# Mutating a minibinder against carboxymuconolactone decarboxylase

The target is a bacterial carboxymuconolactone decarboxylase.

Target sequence: MQMKNKRFERGLERLNQIDGEGGEKVISSLKEIAPDLGDYIVEFAFGDIYSREGLNLQEREIVTLASLLTQGGCEAQLEVHIQAALNVGLTPEKIIECFLQCIPYVGFPRVLNAVFLAEKLFKKE

Starting binder: SDDLDDLDMAGVSEADRRLRRLLLRVMREVARYYDLDEEEIVRRAKAAYREAGPDKKLYFRLMDEVKDDLMRAIAAAEAAQ

Modelled complex:
Amino acid sequence: MQMKNKRFERGLERLNQIDGEGGEKVISSLKEIAPDLGDYIVEFAFGDIYSREGLNLQEREIVTLASLLTQGGCEAQLEVHIQAALNVGLTPEKIIECFLQCIPYVGFPRVLNAVFLAEKLFKKE
Amino acid sequence: SDDLDDLDMAGVSEADRRLRRLLLRVMREVARYYDLDEEEIVRRAKAAYREAGPDKKLYFRLMDEVKDDLMRAIAAAEAAQ
């Protein structure tokens, strides 16, 4: 049995809180192909960045959503983080407002693609 | 005011009603920006509502066609600029 450091423990706790079962499945899928990458994601993204003070988890998910939308080509990650936003308590209305806020900087078509992607998750409840 | 308020919402959950209103509002706002027929979008949403009633999967499936038409109209409007 391999003991993991405190960053890893904190990262797993945060990953479960934000991404839930979906995040754990991604990390598990990496264990055979790229186990170090799974550790980096858990430790750095969740243990360090998502665990910083200064912004709460809802605020962090808003920033993450805007960043992934703006980058483009990140639909799989955007879908994961729309669900994460719901998990941390953002309403569908607030998630849509986050996307609409991006319009002045990225245009309507990219934002509408994000809105319609979110619709798929919202209609599951 | 919500354009779906004129319709009988019996059997439609509060969460479902909110989602239908939210997505219709976004589509209306986009249509207005591109000077497209906003009233046609509302009319088609009301028709989808009457057909689907409380069946939200059917409602959003019917609205997929409206969504696709809107995206095509936006593409045409941008190509003309």
């Amino acid at each position: 049995m391999q003991m993991k450091n405190k960053r890893f423990e904190r990262g797993l706790e945060r990953l479960n809180q934000i991404d839930g079962e979906g995040g754990e499945k991604v990390i598990s899928s990496l264990k055979e192909i790229a186990p170090d990458l799974g550790d980096y994601i858990v430790e750095f993204a969740f243990g360090d960045i998502y665990s910083r003070e200064g912004l709460n988890l809802q605020e962090r998910e808003i920033v993450t959503l805007a960043s992934l939308l703006t980058q483009g080509g990140c639909e799989a990650q955007l879908e994961v983080h729309i669900q994460a936003a719901l998990n941390v308590g953002l309403t569908p209305e607030k998630i849509i407002e986050c996307f609409l806020q991006c319009i002045p900087y990225v245009g309507f078509p990219r934002v509408l693609n994000a809105v319609f992607l979110a619709e798929k998750l919202f209609k599951k409840e | 005011s919500d354009d779906l308020d004129d319709l009988d919402m019996a059997g439609v959950s509060e969460a479902d009603r909110r989602l239908r209103r939210l997505l219709l509002r976004v589509m209306r706002e986009v249509a207005r920006y591109y000077d497209l027929d906003e009233e046609e979008i509302v009319r088609r949403a009301k028709a989808a509502y009457r057909e689907a009633g409380p069946d939200k999967k059917l409602y959003f499936r019917l609205m997929d066609e409206v969504k696709d038409d809107l995206m095509r109209a936006i593409a045409a409007a941008e190509a003309a600029q």

All structures and binding outcomes here come from evaluating computer-generated interfaces, with nothing measured.

## p.Glu29Ile/p.Ala75Glu

Binder Glu29 grazes target Leu100 and Phe108, while binder Ala75 has no lasting contact. Would skipping these mutations mean missing a better binder?

Yes, predicted binding improves, and this candidate becomes the template, the design that further mutations build on. Ile29 grazes the same residues, Glu75 finds no steady partner, and binder Val26 gains target Val115. Removing a charge beside a hydrophobic patch plausibly helps, though neither mutation is tested alone.

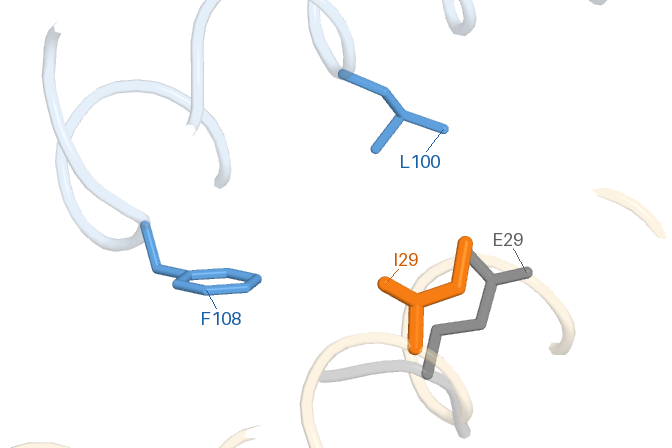
p.Glu29Ile near target Leu100 and Phe108, with the old side chain gray, the new one orange and target residues blue. Only one of the repeated predictions is pictured each time, with dashes for its possible hydrogen bonds; only those that persist from model to model count as bonds in the text.

## p.Leu22Lys/p.Val26Phe

Binder Leu22 rests against target Pro92, Glu93 and Ile96, and binder Val26 against target Val115. Would this pair be a step backward?

Yes, modelled binding worsens. Lys22 forms a salt bridge with target Glu97, and Phe26 reaches a broad hydrophobic patch, but the pose shifts and binder residues 19, 23 and 30 lose contacts. Accommodating the ring may cost more than it gains.

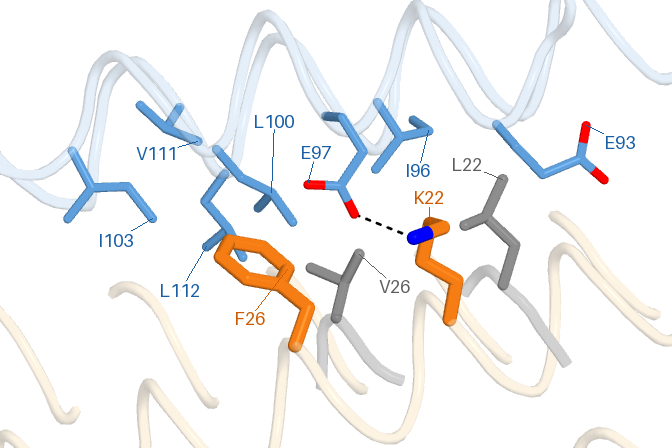
p.Leu22Lys/p.Val26Phe among target residues including Ile96, Glu97, Leu100 and Leu112.

## p.Tyr33Pro/p.Lys56Arg

Binder Tyr33 lies against target Phe108, and binder Lys56 hydrogen-bonds to the backbone of target Lys123. How does predicted affinity respond to replacing both?

It falls, and the binder cannot be placed reliably. Proline lacks the backbone hydrogen that helices rely on, so it may distort the binder's first helix.

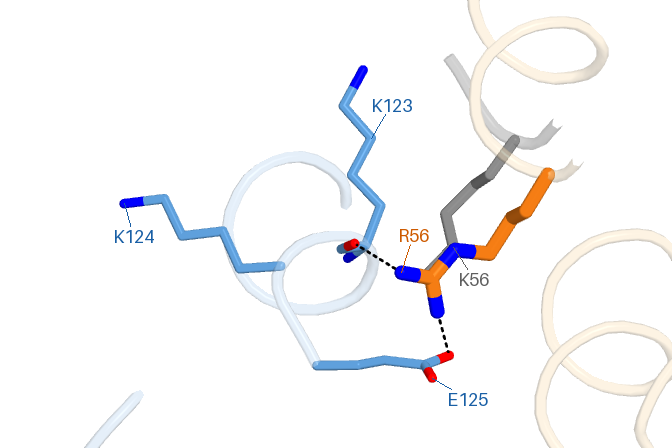
p.Lys56Arg beside target Lys123, Lys124 and Glu125.

## p.Ile29Leu/p.Tyr33Phe

Binder Ile29 brushes target Leu100 and Phe108, the ring that binder Tyr33 also touches. Would dropping this candidate sacrifice a better binder?

No, it is predicted to bind about the same, so the template stays. Leu29 settles against target Leu100 and Phe33 keeps the ring contact, suggesting that the tyrosine hydroxyl is dispensable.

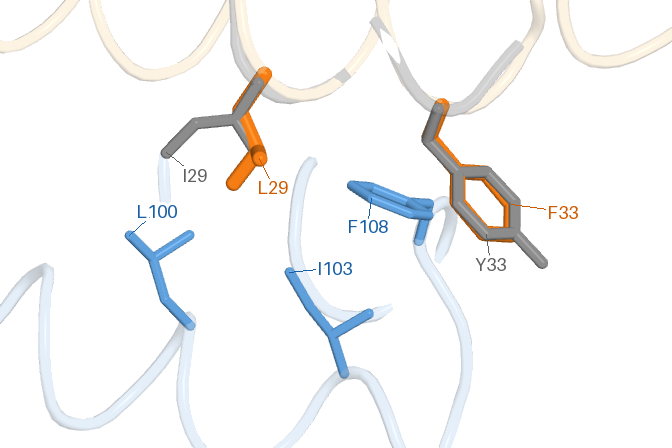
p.Ile29Leu/p.Tyr33Phe with target Leu100, Ile103 and Phe108.

## p.Tyr33Leu/p.Phe60Asp

Binder Tyr33 meets target Phe108, while Phe60, on the binder's third helix, lies along target Glu119 and Lys123. Is replacing both rings a setback?

Yes, computed binding weakens, and no dependable pose emerges. Lost packing surface is a possible cause.

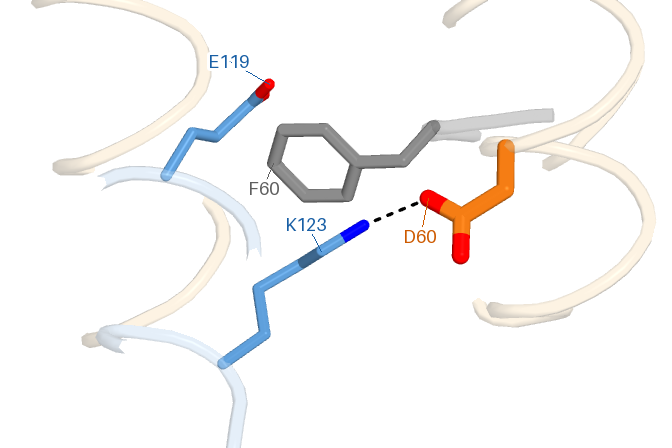
p.Phe60Asp near target Glu119 and Lys123.

## p.Leu22Asp/p.Lys67Tyr

Binder Leu22 touches target Pro92, Glu93 and Ile96. Binder Lys67 leans on target Phe116 and forms a salt bridge with Glu119. What do these mutations do to predicted affinity?

It drops sharply, leaving the pose uncertain. Asp22 may repel target Glu93, and tyrosine cannot preserve the salt bridge.

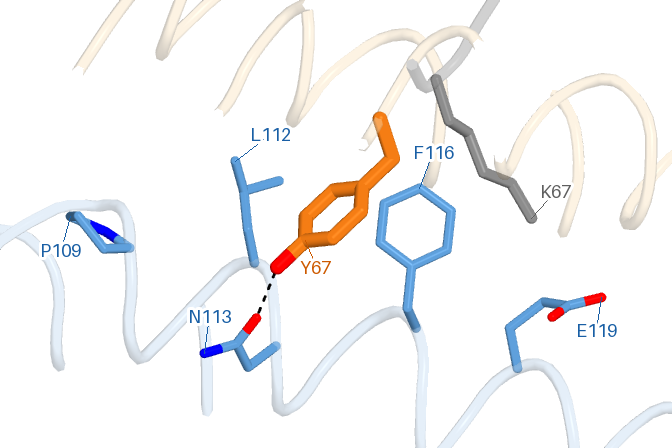
p.Lys67Tyr with target residues including Leu112, Phe116 and Glu119.

## p.Leu22Ile/p.Val30Ile

Binder Leu22 sits by target Ile96, and binder Val30 against target Phe108 and Leu112. Would passing over two isoleucines mean missing an improvement?

No, predicted binding declines. There is no trustworthy pose to inspect, but position 30 may lack room for a larger side chain.

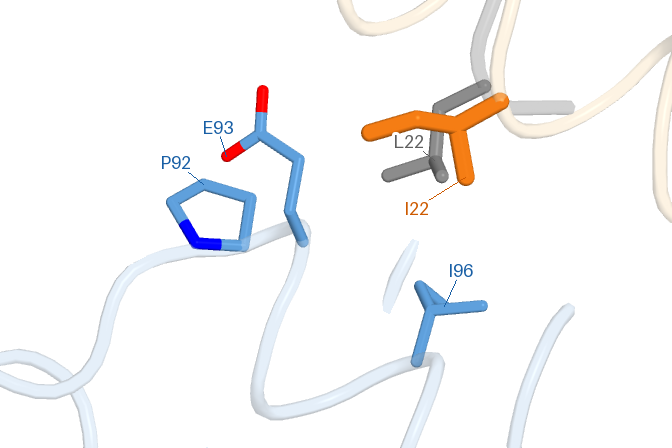
p.Leu22Ile beside target Pro92, Glu93 and Ile96.

## p.Leu22Ile/p.Phe60Glu

Binder Leu22 covers the patch around target Ile96, and binder Phe60 contacts target Glu119 and Lys123. Does this combination lose ground?

No, in the prediction it stands still, and the template is unchanged. Ile22 keeps target Glu93 and Ile96, while Glu60 only skims target Lys120 and Lys123. Binder Tyr59 gains a hydrogen bond to target Glu119 and contact with Lys123, perhaps compensating for the missing ring.

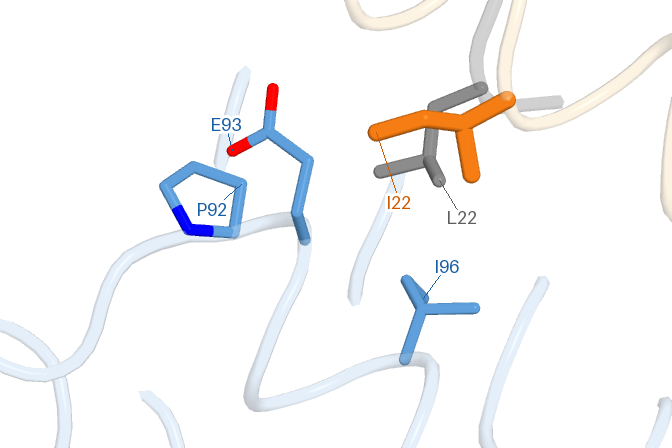
p.Leu22Ile with target Pro92, Glu93 and Ile96.

## p.Leu23Ser/p.Met71Asp

Binder Leu23 presses on target Glu119, and binder Met71 on target Leu112 and Phe116. Where does predicted affinity go with polar replacements?

It plunges, and the model finds no convincing placement. Serine offers little packing surface, and burying aspartate against hydrophobic residues is probably costly.

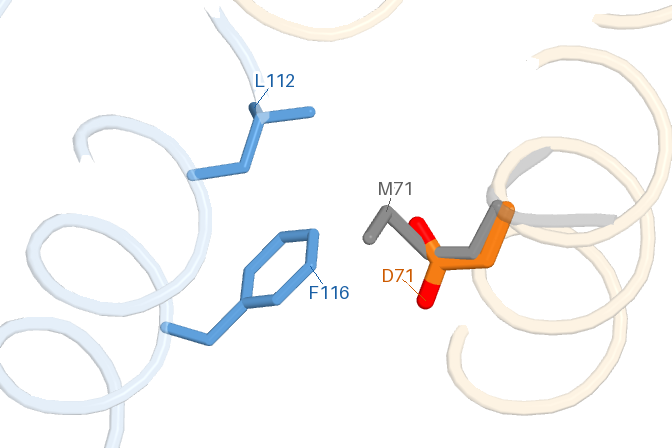
p.Met71Asp, laid onto the template's pose, near target Leu112 and Phe116.

## p.Leu22His/p.Phe60Leu

Binder Leu22 meets target Pro92, Glu93 and Ile96, while binder Phe60 meets target Glu119 and Lys123. Would discarding this pair cost us a better binder?

No, expected binding declines. His22 hydrogen-bonds to target Glu97 and keeps Ile96, while Leu60 touches target Lys120 instead. The new contacts apparently fail to repay those surrendered.

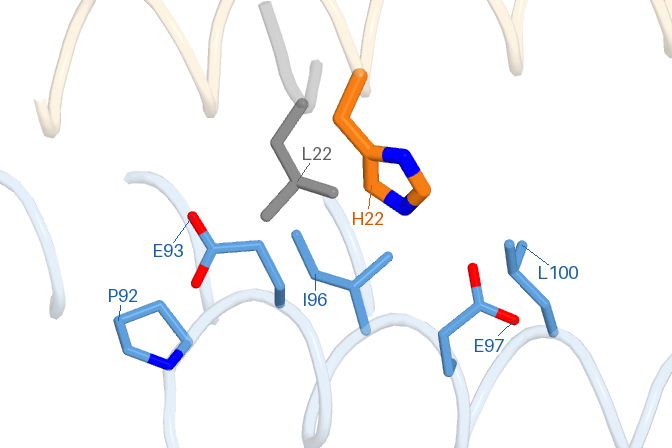
p.Leu22His among target residues including Glu93, Ile96 and Glu97.

## p.Leu23Ile/p.Ile74Val

Binder Leu23 contacts target Glu119, and binder Ile74 just reaches target Leu112. Would these swaps be a step backward?

No, they are a predicted step forward, and both enter the template. Ile23 retains its partner, Val74 rests on target Pro109, and binder Met27 gains target Phe116. Because the side chains stay hydrophobic, a better fit of shapes seems the likely reason.

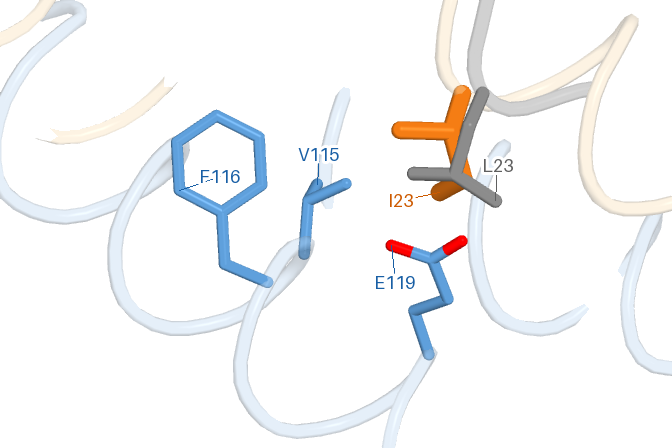
p.Leu23Ile beside target Val115, Phe116 and Glu119.

## p.Phe60Tyr/p.Lys67Ile

Binder Phe60 now touches target Glu119 and Lys120, while binder Lys67 spans target Phe116 and Glu119. How does this pair change predicted affinity?

It falls steeply. Tyr60 hydrogen-bonds to the target backbone at Lys120 and Lys124, and Ile67 keeps target Phe116. The salt bridge disappears, as does binder Val74's contact with target Pro109, and these losses may contribute.

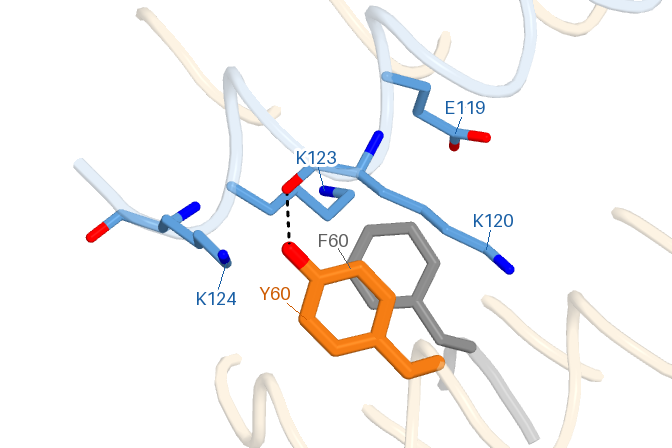
p.Phe60Tyr with target Glu119, Lys120, Lys123 and Lys124.

## p.Leu19Tyr/p.Phe60Arg

Binder Leu19 nestles against target Glu119 and Phe122, and binder Phe60 against target Glu119 and Lys120. Would omitting this candidate mean overlooking a better binder?

No, modelled binding is far worse. Tyr19 adds hydrogen bonds to the backbone of target Val115 and Glu119, but Arg60 holds no lasting contact. Nearby target lysines may repel it.

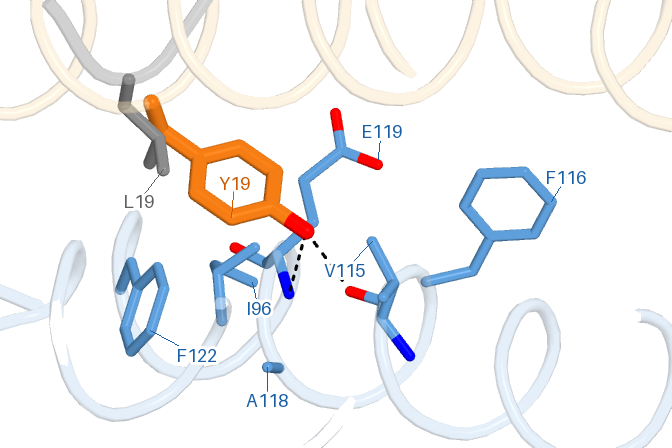
p.Leu19Tyr among target residues including Val115, Ala118, Glu119 and Phe122.

## p.Lys56Leu/p.Lys67Ile

Binder Lys56 bonds to the backbone of target Lys123, and binder Lys67 pairs with target Glu119. Does making both hydrophobic set the binder back?

Yes, by a large predicted margin. Leu56 scarcely reaches target Lys123, and Ile67 keeps only target Phe116. Giving up both polar interactions together may explain the decline.

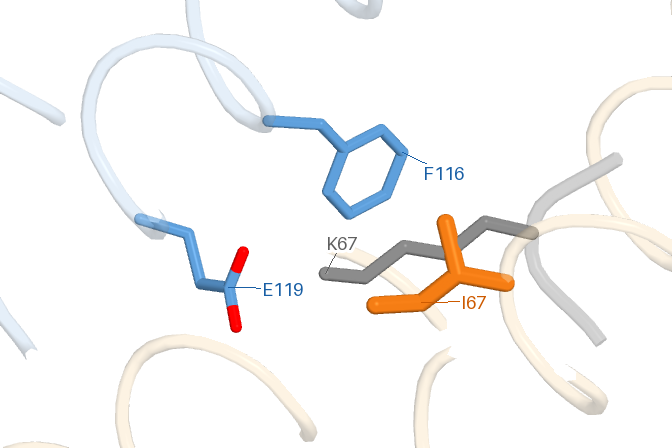
p.Lys67Ile near target Phe116 and Glu119.

## p.Val30Ala/p.Lys67Val

Binder Val30 sits against target Phe108 and Leu112, and binder Lys67 against target Phe116 and Glu119. What happens to predicted affinity when both shrink?

It rises, making this the template. Ala30 keeps both partners, and Val67 retains target Phe116 without the salt bridge. The binder's Val26, Ile29 and Tyr59 gain packing against target Val115, Phe108 and Lys123, respectively. Alanine may let the helix seat more snugly, outweighing the lost charge pair.

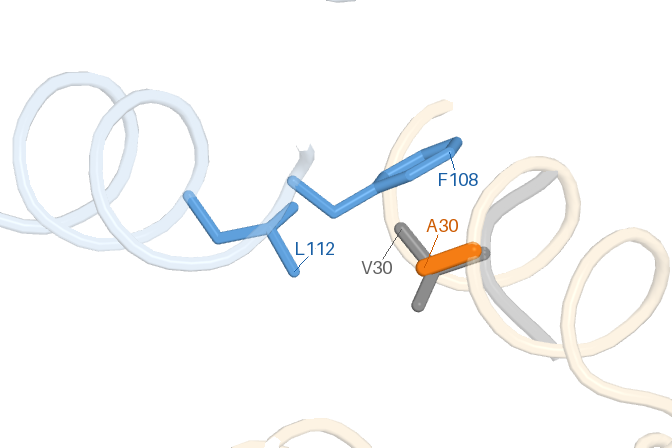
p.Val30Ala beside target Phe108 and Leu112.

## p.Leu22Ser/p.Val67Lys

Binder Leu22 touches target Glu93 and Ile96, and binder Val67 touches target Phe116. Would leaving out this pair forfeit a better binder?

Yes, computed binding improves, and both mutations join the template. Ser22 makes only glancing contact, while Lys67 recovers the salt bridge to target Glu119. That recovery plausibly helps, though serine's share cannot be separated.

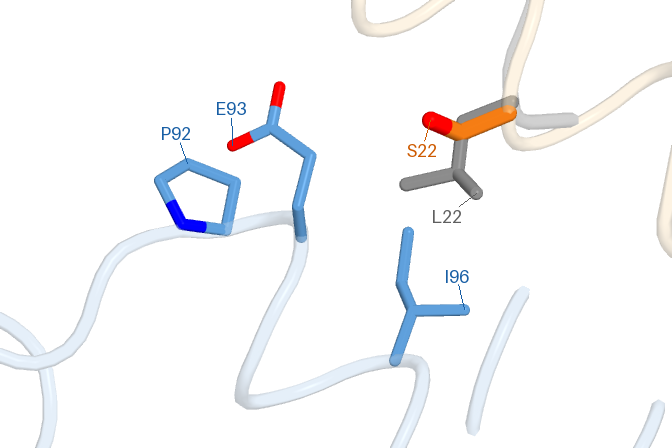
p.Leu22Ser near target Pro92, Glu93 and Ile96.

## p.Asp16Asn/p.Lys67Gln

Binder Asp16 grazes target Lys123, and binder Lys67 engages target Phe116 and Glu119. Is neutralizing both a step backward?

Yes, predicted binding worsens. Asn16 remains peripheral, and Gln67 trades the salt bridge for a hydrogen bond. Weaker electrostatic attraction is a reasonable explanation.

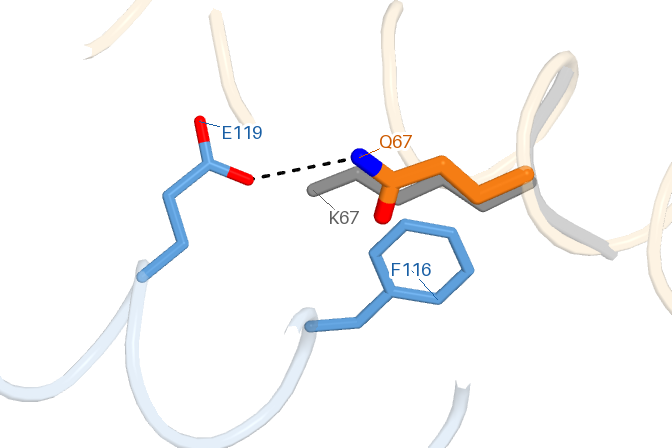
p.Lys67Gln with target Phe116 and Glu119.

## p.Arg20Ile/p.Ile23Asn

Binder Arg20 sits near the like charge of target Lys123, and binder Ile23 lies against target Glu119. How does predicted affinity move with these mutations?

It falls a long way. Ile20 has no steady contact, and Asn23 hydrogen-bonds to target Glu119, which loses its contacts with binder Leu19 and Tyr59. A polar group at 23 probably disrupts this cluster.

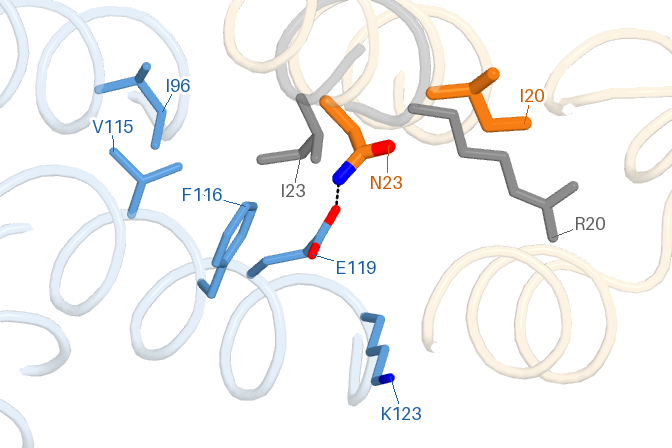
p.Arg20Ile/p.Ile23Asn among target residues including Val115, Glu119 and Lys123.

## p.Ile23Leu/p.Ala30Val

Binder Ile23 contacts target Glu119, and binder Ala30 contacts target Phe108 and Leu112. Would skipping this return to the starting residues mean missing a better binder?

No, modelled binding is much weaker, so the template stands. Both positions keep their partners and Leu23 adds target Ile96, but binder Leu19 loses target Glu119 and Lys123. Small shape differences may alter how the whole helix sits.

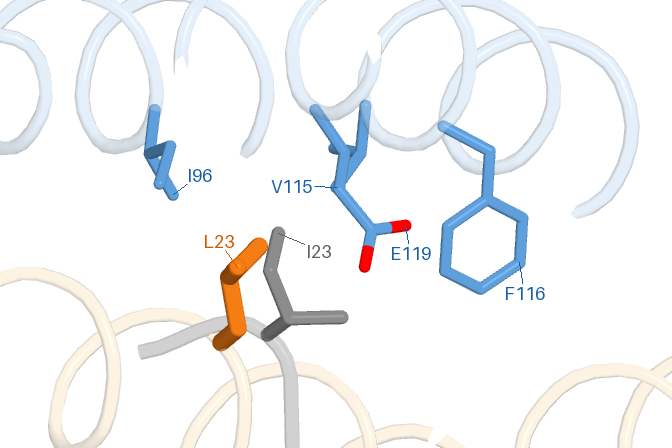
p.Ile23Leu beside target Ile96, Val115, Phe116 and Glu119.

## The resulting design

The best design carries p.Leu22Ser/p.Leu23Ile/p.Glu29Ile/p.Val30Ala/p.Ile74Val/p.Ala75Glu. It is predicted to bind far better than the start, through a confidently modelled interface.

Final binder: SDDLDDLDMAGVSEADRRLRRSILRVMRIAARYYDLDEEEIVRRAKAAYREAGPDKKLYFRLMDEVKDDLMRAVEAAEAAQ

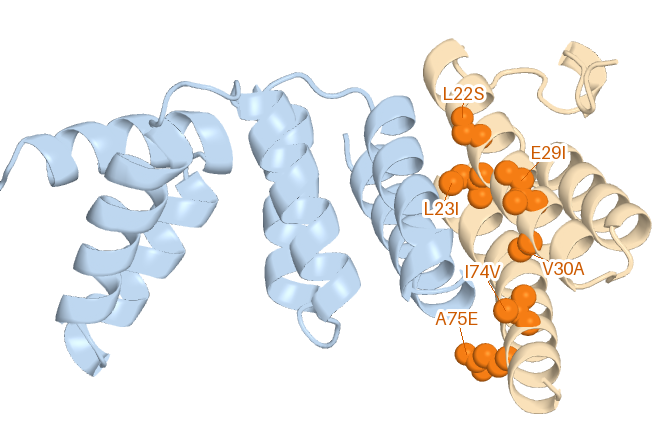
The final complex, with the target pale blue, the binder pale orange and side chains that differ from the start as orange spheres.

## What this target wants

The predictions favor hydrophobic packing from the binder's first and third helices. The binder's Ile29, Ala30, Tyr33 and Tyr34 gather around target Phe108. Its Val26, Met27, Met71 and Val74 cover target Leu100, Pro109, Leu112, Val115 and Phe116. Shape appears to matter more than bulk, with alanine favored at binder position 30 and isoleucine at 23, while 22 accepts a small serine.

A second cluster surrounds target Glu119, where binder Leu19, Ile23 and Phe60 supply packing, Tyr59 a hydrogen bond and Lys67 a salt bridge. Lysine seems well suited because its carbon chain also meets target Phe116, although one improved candidate does without it.

Since mutations come in pairs, individual preferences remain inferences. On the binder, the predictions argue against polar residues at 23, aspartate at 22 or 71, extra bulk at 26 or 30, and losing the ring at 33. No candidate replacing Phe60 improves on its template. Above all, they favor preserving the existing fit: several candidates gain hydrogen bonds yet lose predicted affinity.